Designing an antibody Fv against a bacterial HPt domain-containing protein

The target, a bacterial HPt domain-containing protein, has the sequence: MITVDKLNTFGANTAEGLARCFGNEALYLKLVATIPGEGNFDKLKDSIAAKDKKNAFEAAHALKGVLGNLSLTPIYTPVAEITELLRSETDMDYKSLLGTILEKKDELSRLCAD

The starting Fv, with VH and VL each numbered sequentially from its first residue, is: VH: EVQLQQSGPELVKPGASVKMSCKASGYNSTFYFMHWVKQKPGQGLEWIGYILMLFDETKYNEKFKGKATLTSDKSSSTAYMELSSLTSEDSAVYYCARFNDHGYWGQGTLVTVSA VL: DIVMTQSPATLSVTPGDRVSLSCRASQSIGNKLHWYRQKSHESPRLLIKYASTLASGIPSRFSGSGSGSDFTLSINSVEPEDVGVYYCQNLYTSVLTFGSGTKLEIK

Computed backbone of the complex, before any changes:
């Protein structure tokens, strides 16, 4: 079961996330627990593999919004970076940045499965 | 761009019900609380309650329990409020809103209860 | 429920004046307070978030201060467009409450 303390150790800004949930800790934690299963992680991965920058941007941008709302900083930061690179259609290899995103998502997934 | 688009004005009779809508666009609205606020003509703002669309989780101001019912349709990103057993005291502008970092408000739905 | 008390109820000023609007919470709410301005026939507009942070697109003549139970909205040089009703809002608990408002008028 995920806790506020575990999320703080993970690097989330839980004070901000809780404020956006009006102090309702149970709802905040329930929202966080849905993030590992967010389909836009797979859409981002698949779109980058297909060199589809438009769909990759849409997936990254959607992820950035929900991660920011929940203050999941360790995942938010690399997602925000890849979002801006994709917005400008930067011609580069996205695999390393994607790997960082997926690793942090998997770390959160393990915390939620505890 | 985030927008909250509310349904048009309603002219209704006492004792009836009315259901109004608030369509969210521009981002993933299911992860955000949608609040409803009442404002009678020339008066202040009164919080009615919220819905969190992802879980259909609601919370009501005690004053509005039995008066207001909040629902949503996640697939259309639309929140609804139904007001029942209308009286003249329910004549007001009703706003939907998101209160966190950005303070987004709909344009308001005017409800007029008249015989 | 947390009661939000605003004062004064009405404030009449001359353009260029420095003004302060007060909001008091019936218990400590930390910094979980927003300020809005509502112009006639419009939706409220967020001015200050979390007691002291200026909202996006809001002129720097607006500022917020305070924490706990006593909060102040300041306008350092009032302009004619600032006419309206100012509301504070408690966001500390899941039962949200608004103050009764301060009406700002130009003399």
């Amino acid at each position: 079961m995920i806790t506020v303390d575990k999320l703080n150790t993970f690097g989330a800004n839980t004070a901000e996330g809780l404020a956006r949930c009006f102090g309702n800790e149970a709802l905040y934690l329930k929202l966080v627990a849905t993030i590992p299963g967010e389909g836009n992680f797979d859409k981002l991965k698949d779109s980058i593999a297909a060199k589809d920058k438009k769909n990759a941007f849409e997936a990254a941008h959607a992820l950035k919004g929900v991660l920011g709302n929940l203050s999941l900083t360790p995942i938010y930061t690399p997602v925000a970076e890849i979002t801006e690179l994709l917005r400008s259609e930067t011609d580069m290899d996205y695999k390393s940045l994607l790997g960082t995103i997926l690793e942090k998502k998997d770390e959160l997934s393990r915390l939620c499965a505890d | 761009e985030v927008q909250l688009q509310q349904s048009g004005p309603e002219l209704v009779k006492p004792g009836a019900s009315v259901k109004m809508s608030c369509k969210a666009s521009g981002y993933n609205s299911t992860f955000y609380f949608m609040h409803w606020v009442k404002q009678k003509p020339g008066q202040g703002l009164e919080w009615i309650g919220y819905i969190l669309m992802l879980f259909d989780e609601t919370k009501y101001n005690e004053k509005f329990k039995g008066k207001a019912t909040l629902t949503s349709d996640k697939s259309s990103s639309t929140a609804y409020m139904e007001l029942s057993s209308l009286t003249s005291e329910d004549s007001a502008v009703y706003y939907c809103a998101r209160f966190n970092d950005h303070g987004y408000w709909g344009q308001g739905t005017l409800v007029t209860v008249s015989a | 429920d947390i009661v939000m008390t605003q004062s004064p109820a009405t404030l009449s000023v001359t353009p260029g004046d420095r003004v302060s609007l007060s909001c008091r919470a019936s218990q400590s709410i930390g910094n979980k307070l927003h300020w809005y301005r509502q112009k006639s026939h419009e939706s409220p507009r967020l001015l200050i978030k979390y007691a002291s942070t200026l909202a996006s697109g809001i002129p720097s003549r607006f500022s917020g201060s305070g924490s706990g139970s006593d909060f102040t909205l300041s306008i350092n040089s009032v302009e004619p467009e600032d006419v309206g009703v100012y509301y504070c809002q408690n966001l500390y608990t899941s039962v949200l409450t608004f103050g009764s408002g301060t009406k700002l008028e130009i003399k």

All structures and binding outcomes here are computed predictions, and none has been measured experimentally.

The first design makes the replacement VH L54I in CDR-H2 and ranks higher than the starting Fv. Both leucine and isoleucine only graze target L31 and T34. Isoleucine branches closer to the backbone and may suit the loop's shape better, but the contacts do not explain the gain. This design becomes the baseline, the best so far, on which further replacements are made.

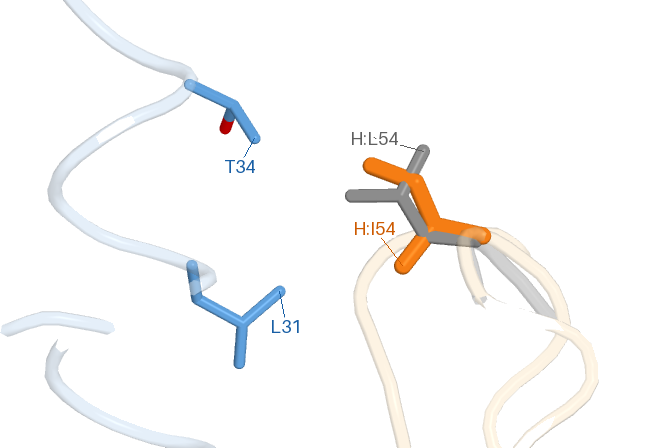
VH L54I beside target L31 and T34, with the old side chain in gray, the new one in orange and target residues in blue. These views use one predicted model apiece and draw its polar contacts as dashes; the text goes by what most predictions agree on, which may be fewer bonds.

Combining VH N28F in CDR-H1 with VL S94T in CDR-L3 gives a design that ranks far lower than the baseline. The phenylalanine lies against target A62 and V66, where asparagine only brushed V66. The threonine touches target F22 and N24, but the backbone hydrogen bond that serine made with F22 is gone. Added contact evidently does not guarantee a better fit, although neither replacement can be blamed separately. Both are discarded.

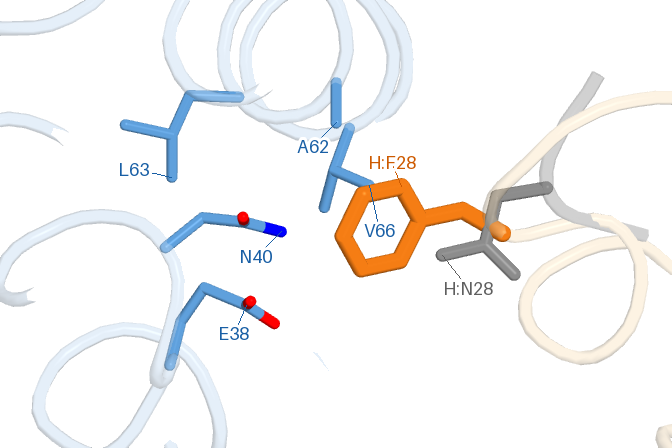
VH N28F with target E38, N40, A62, L63 and V66.

With VH N28K and VH F33L, both in CDR-H1, the design ranks far lower. The complex cannot be placed reliably, so the new side chains have no contacts to interpret. In the baseline, VH N28 is peripheral, whereas VH F33 rests against target C21, F22 and L27. Losing that broad ring is a plausible cause, though the lysine may contribute. The baseline stands.

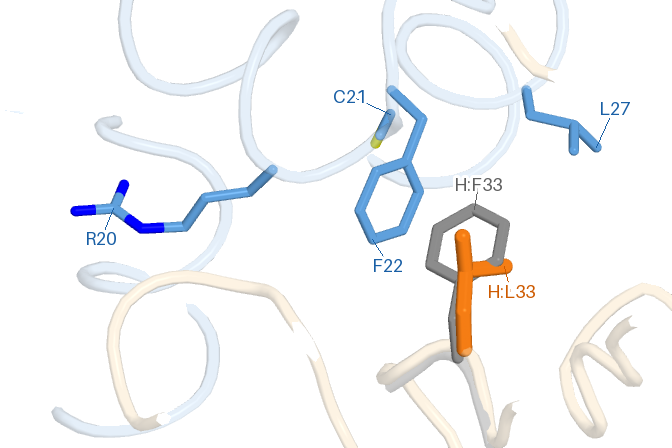
VH F33L, laid onto the earlier design's pose, with target R20, C21, F22 and L27.

The next design pairs VH F31Y in CDR-H1 with VH F55L in CDR-H2, and it ranks higher. Phenylalanine at VH 31 contacted target L31 and V66; tyrosine keeps V66 and lies against I35 and E38 instead of L31. Its ring and hydroxyl seem suited to this border between nonpolar and charged surface. The smaller leucine at VH 55 retains target K30 and L31 but gives up T34.

Nearby, VH N28 gains a hydrogen bond to target E38 and closer contact with V66, and VH Y32 gains a hydrogen bond to the backbone of V66. VH F99 loses contact with target F22. The benefit may come from CDR-H1 settling more closely onto the target, but it belongs to the pair, and both replacements enter the baseline.

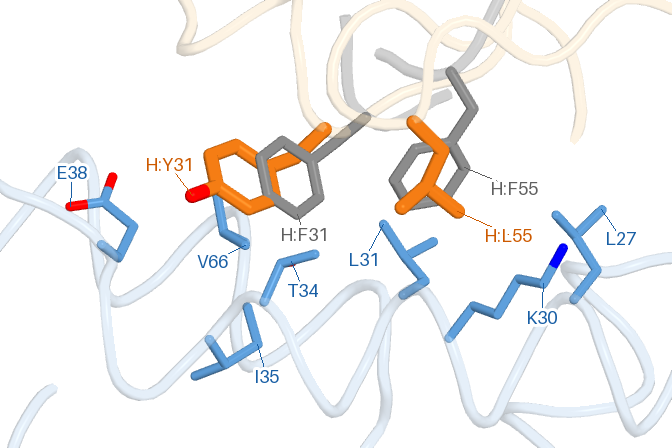
VH F31Y and VH F55L with target L27, K30, L31, T34, I35, E38 and V66.

On its own, VH F33M ranks far lower. Methionine still reaches target F22 and L27 but loses C21. Because nothing else is replaced, the drop can be assigned to this position. Hydrophobicity alone appears insufficient: a flat, rigid ring probably fills the site in a way that a flexible chain cannot. VH F33 stays.

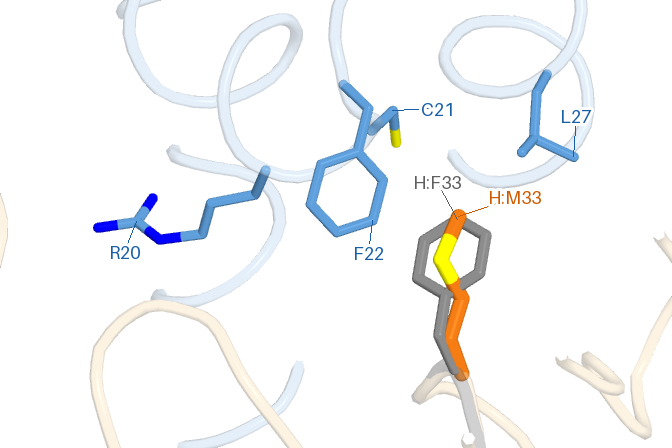
VH F33M with target R20, C21, F22 and L27.

A design carrying VH E57D in CDR-H2 and VL K32L in CDR-L1 ranks lower. Glutamate lay against target L27 and lysine against target A19, and both contacts become marginal with the shorter replacements. VH Y50 picks up target F22, without rescuing the design. Long charged side chains also supply nonpolar surface through their methylene groups, so reach may matter at either position. Neither replacement is kept.

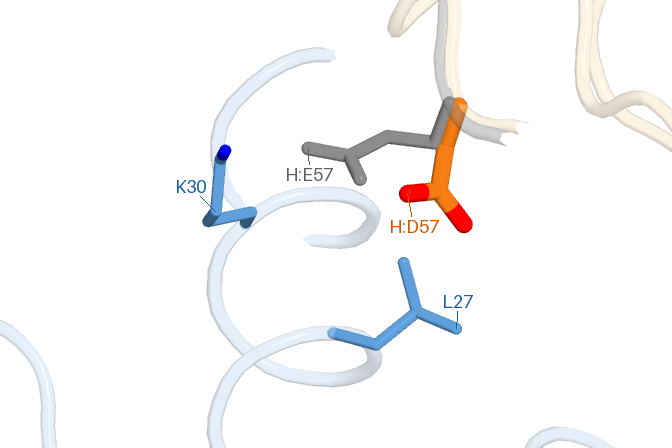
VH E57D with target L27 and K30.

VH T30I in CDR-H1 together with VL K32R ranks higher. Neither threonine nor isoleucine at VH 30 makes lasting contact with the target. Arginine at VL 32 lies against target A19 as lysine did, preserving length and positive charge while offering more hydrogen-bond donors. VH N28 loses its close contact with target V66. These contacts give no clear reason for the improvement, and the two replacements pass into the baseline together.

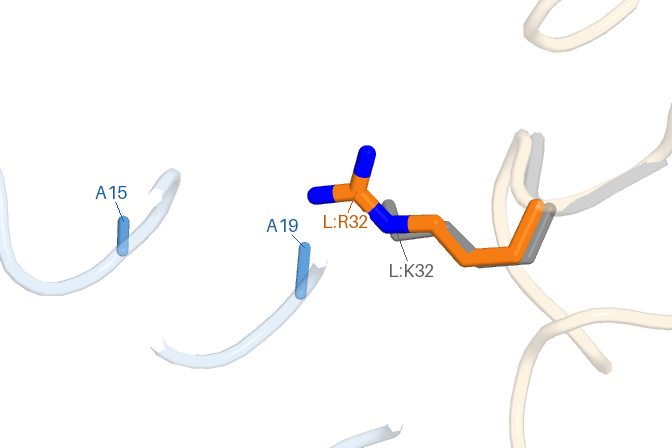
VL K32R with target A15 and A19.

The combination of VH Y31M, VH L55F and VH E57Q ranks lower. Methionine touches only target L31, abandoning the tyrosine's contacts with I35, E38 and V66. The restored phenylalanine adds target T34 to K30 and L31. Glutamine keeps target L27 but, being neutral, cannot make the salt bridge to K30 that glutamate forms in the baseline.

VH N28 also loses its hydrogen bond to target E38, and VH Y32 lets go of V66. New contacts from VH Y27, Y50 and L52 to target A62, N24 and L27, respectively, do not compensate. The loosened CDR-H1 and the missing charge pair are both plausible costs, and the baseline is unchanged.

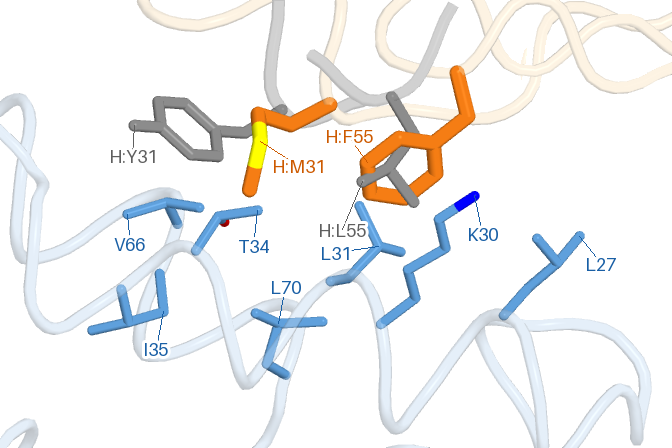
VH Y31M and VH L55F with target L27, K30, L31, T34, I35, V66 and L70.

Next come VH I54E, VL R32K and VL Y92L, which together rank lower. Isoleucine at VH 54 rests on target T34 in the baseline; glutamate contacts both T34 and L31. Lysine at VL 32 keeps target A19, and leucine at VL 92, in CDR-L3, skims target F22 and G23 where tyrosine skimmed F22. VH N28 regains target V66. Little contact is lost, so the cause is uncertain, though placing a carboxylate against a leucine may be costly. All three are dropped.

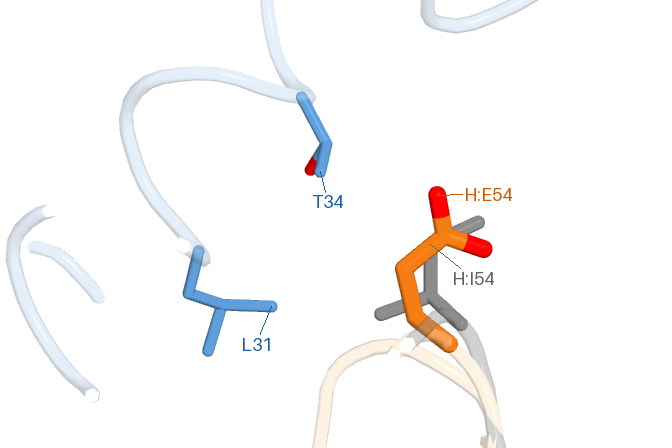
VH I54E with target L31 and T34.

The design with VH T58I, VL S94T and VL V95P ranks higher. VH 58 in CDR-H2 and VL 95 in CDR-L3 have no persistent target contact before or after. Threonine at VL 94 lies against target F22, as serine does in the baseline, and VH L52 gains contact with target L27. Proline restricts the backbone and may steady CDR-L3 beside F22, but its effect is not isolated. VL S94T also appeared in the poorly ranked design with VH N28F, which shows the risk of judging a replacement by its company. All three join the baseline.

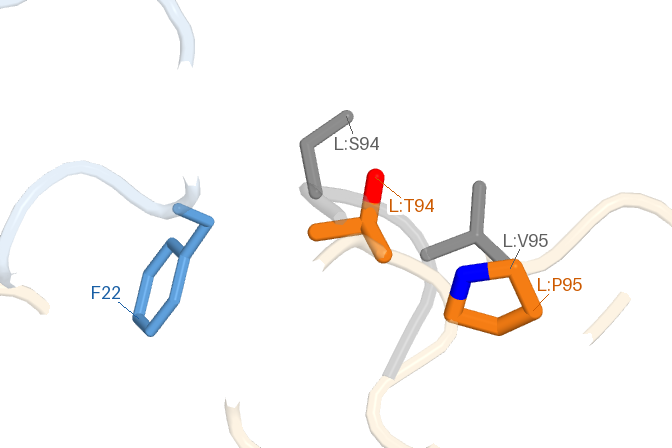
VL S94T and VL V95P with target F22.

Introducing VH Y31R, VH L55Q and VL R32W makes the design rank far lower. Arginine at VH 31 keeps only target V66. Glutamine at VH 55 keeps only target L31, whereas the baseline leucine reaches K30, L31 and T34. Tryptophan spreads over target E16, A19 and R20 but lacks the hydrogen bond that VL R32 makes to the backbone of A19.

The hydrogen bonds from VH N28 to target E38 and from VH Y32 to the backbone of target G65 and V66 vanish too. A larger footprint on VL seems unable to offset this broad loss of anchoring, and the design is set aside.

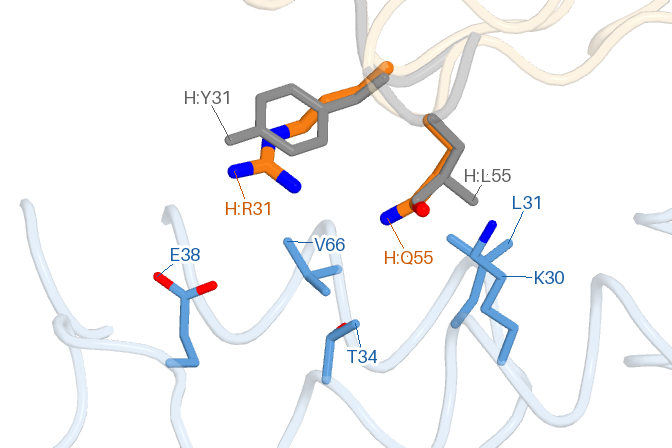
VH Y31R and VH L55Q, with the old binder laid onto the new pose, beside target K30, L31, T34, E38 and V66.

VH Y32S in CDR-H1 with VH D101Y in CDR-H3 ranks far lower. The original tyrosine lies along target V66 and N69 and hydrogen-bonds to the backbone of G65 and V66. Serine has a hydroxyl too, but is so short that it only brushes N69. Replacing the aspartate removes a salt bridge to target R20, and the new tyrosine finds no stable partner. VL R32 also loses its hydrogen bond to target A19. Either replacement could explain the fall, and neither is adopted.

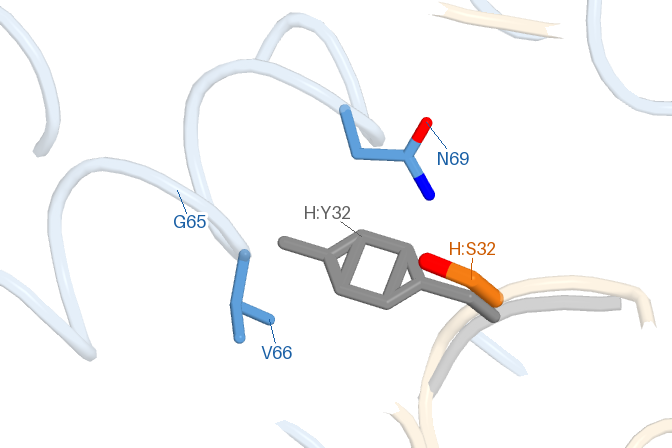
VH Y32S with target G65, V66 and N69.

When VH F33R is combined with the reversion VL T94S, the design ranks far lower and has no dependable predicted arrangement on the target. Both original residues contact target F22, and VH F33 also covers C21 and L27. Serine at VL 94 was present in earlier baselines, so suspicion falls mainly on the arginine, which would bring a charge into a nonpolar site. The baseline is retained.

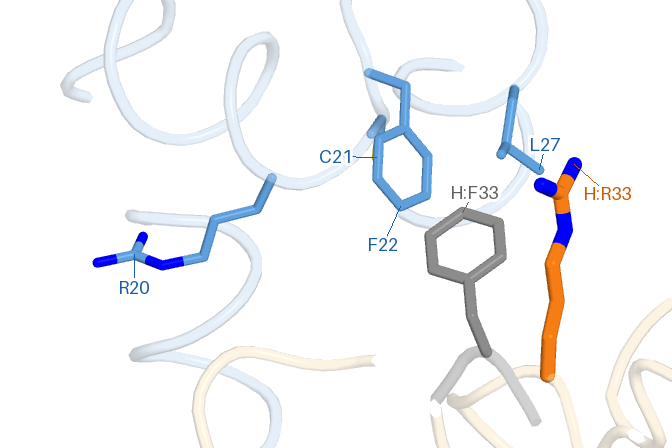
VH F33R with target R20, C21, F22 and L27.

A lower ranking follows from VH Y31K paired with VH N100G in CDR-H3. Lysine loses target I35 but keeps V66, forms a salt bridge with E38 and hydrogen-bonds to the backbone of T34. Glycine gives up the asparagine's contact with target R20, including a hydrogen bond to its backbone. VL R32 trades its hydrogen bond to target A19 for a salt bridge with E16. Exposed salt bridges compete with water and may not repay the loss of the ring or the hold on R20. Both replacements are rejected.

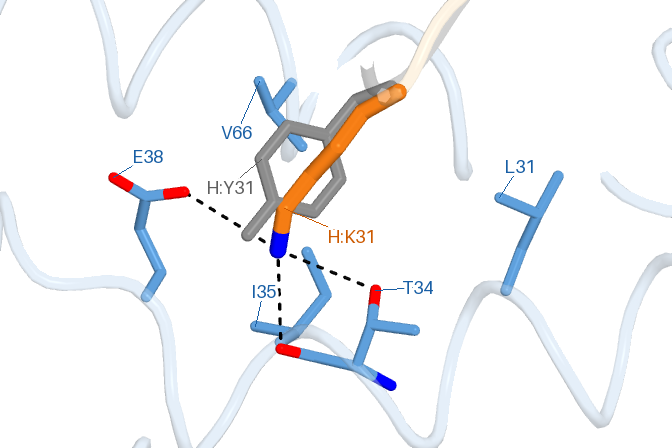
VH Y31K with target L31, T34, I35, E38 and V66.

VH Y31L and VH N100R produce a design that ranks far lower. Leucine contacts only target V66, and once again VH N28 loses its bond to target E38 while VH Y32 releases V66. The arginine hydrogen-bonds to target N69 and still touches R20, but it loses the backbone bond and puts its positive charge close to that of R20. Repulsion probably compounds a less well seated CDR-H1. The baseline holds.

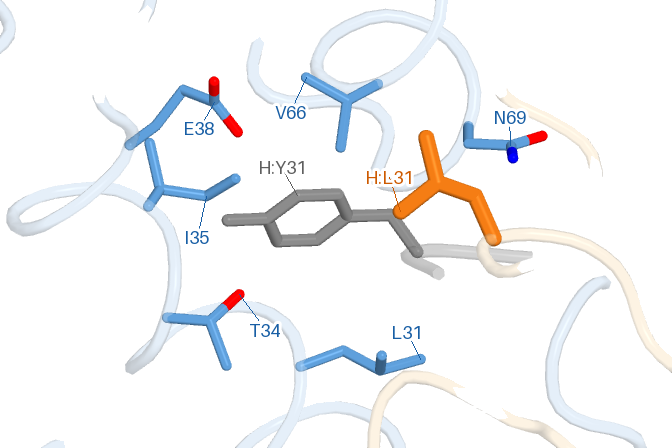
VH Y31L with target L31, T34, I35, E38, V66 and N69.

Two light-chain replacements, VL R32L and VL L96F, give a design that ranks lower. Leucine at VL 32 scarcely reaches target A19 and has no side-chain donor for its backbone. Phenylalanine at VL 96, in CDR-L3, contacts target F22 as leucine did, but VL T94 loses that contact. VH L52 also leaves target L27, and the salt bridge from VH E57 to target K30 breaks. The larger ring may crowd the site around F22, or the shorter VL 32 may weaken the hold on A19. Neither is carried forward.

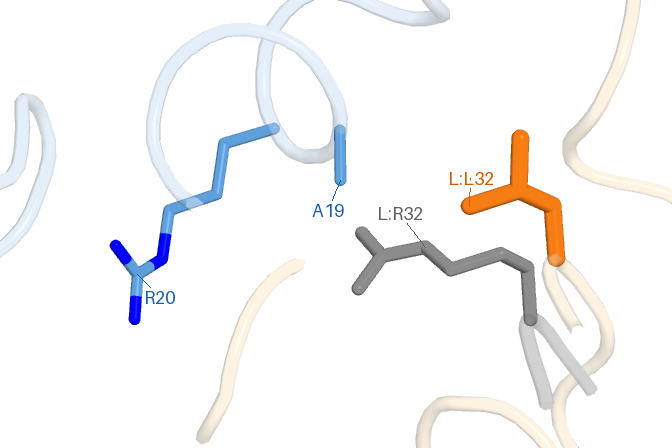
VL R32L with target A19 and R20.

The single replacement VH L55V ranks about level with the baseline. Valine keeps target K30 but no longer reaches L31 or T34. The salt bridge between VH E57 and target K30 disappears, while VH Y31 gains a backbone hydrogen bond to target N69. Either these changes offset each other or the lost contacts contribute little. With no advantage to valine, leucine remains.

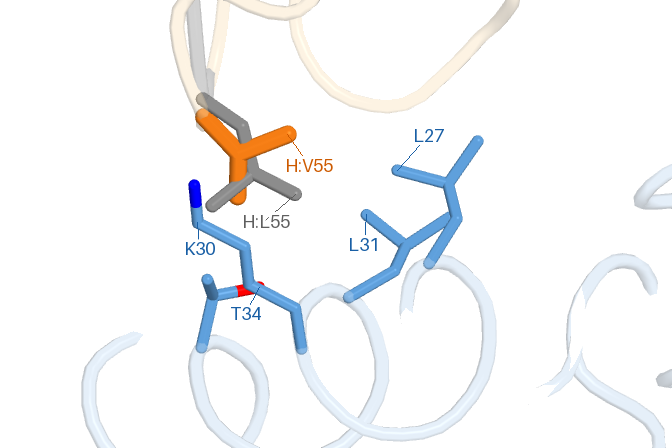
VH L55V with target L27, K30, L31 and T34.

With VH Y32N and VH N100W, the design ranks lower. Asparagine at VH 32 retains none of the tyrosine's contacts with target G65, V66 and N69. Tryptophan preserves the contact and backbone hydrogen bond with target R20 and adds N69. Elsewhere, VH Y27 gains target A62, VH L52 loses target L27, and VL R32 exchanges its bond to target A19 for a salt bridge with E16. Losing the tyrosine is the likelier cost, though the tryptophan is not tested alone. The baseline is kept.

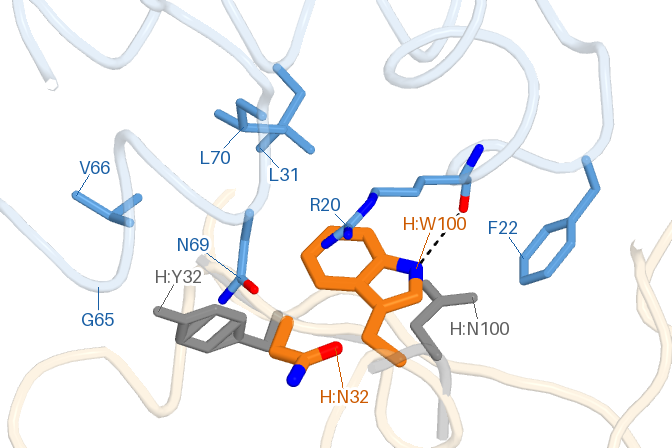
VH N100W and VH Y32N with target R20, F22, L31, G65, V66, N69 and L70.

The best design overall is therefore the baseline carrying VH T30I, F31Y, L54I, F55L and T58I with VL K32R, S94T and V95P. It ranks far higher than the starting Fv, and its interface is predicted with confidence.

Its sequence is: VH: EVQLQQSGPELVKPGASVKMSCKASGYNSIYYFMHWVKQKPGQGLEWIGYILMILDEIKYNEKFKGKATLTSDKSSSTAYMELSSLTSEDSAVYYCARFNDHGYWGQGTLVTVSA VL: DIVMTQSPATLSVTPGDRVSLSCRASQSIGNRLHWYRQKSHESPRLLIKYASTLASGIPSRFSGSGSGSDFTLSINSVEPEDVGVYYCQNLYTTPLTFGSGTKLEIK

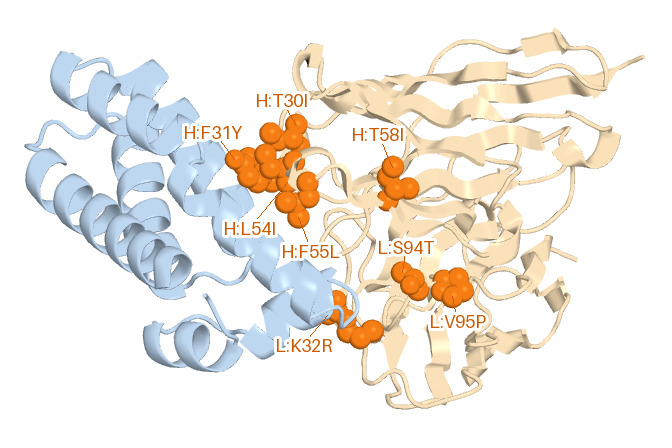
The final complex, with the target in pale blue, the binder in pale orange and side chains that differ from the start as orange spheres.

For this target, the predictions favor a closely fitted, largely nonpolar surround for F22 and its neighbors C21 and L27. VH F33 is central, supported around target F22 by VH H35 and Y50 and VL T94 and L96. It appears to need its aromatic ring, since every design replacing it ranks far lower. Along target L27, K30, L31 and T34, the favored residues are the aliphatic VH L52, I54 and L55, with valine tolerated at VH 55. VH E57 adds reach and a negative charge, although its salt bridge seems dispensable.

The predictions also favor tyrosines at VH 31 and 32, the first spanning target I35, E38 and V66 and the second bonding to the backbone of G65 and V66. Beside them, the small, polar VH N28 bonds to target E38. Around target R20 and A19, they favor the acidic VH D101, a neutral hydrogen-bonding residue such as asparagine at VH 100, and a long donor such as arginine at VL 32. They weigh against removing the CDR-H1 rings, shortening VL 32, and placing positive charge beside target R20 or in the nonpolar site at F22. Most of these preferences are inferred from combined replacements, so they are firmer as a pattern than at any single position.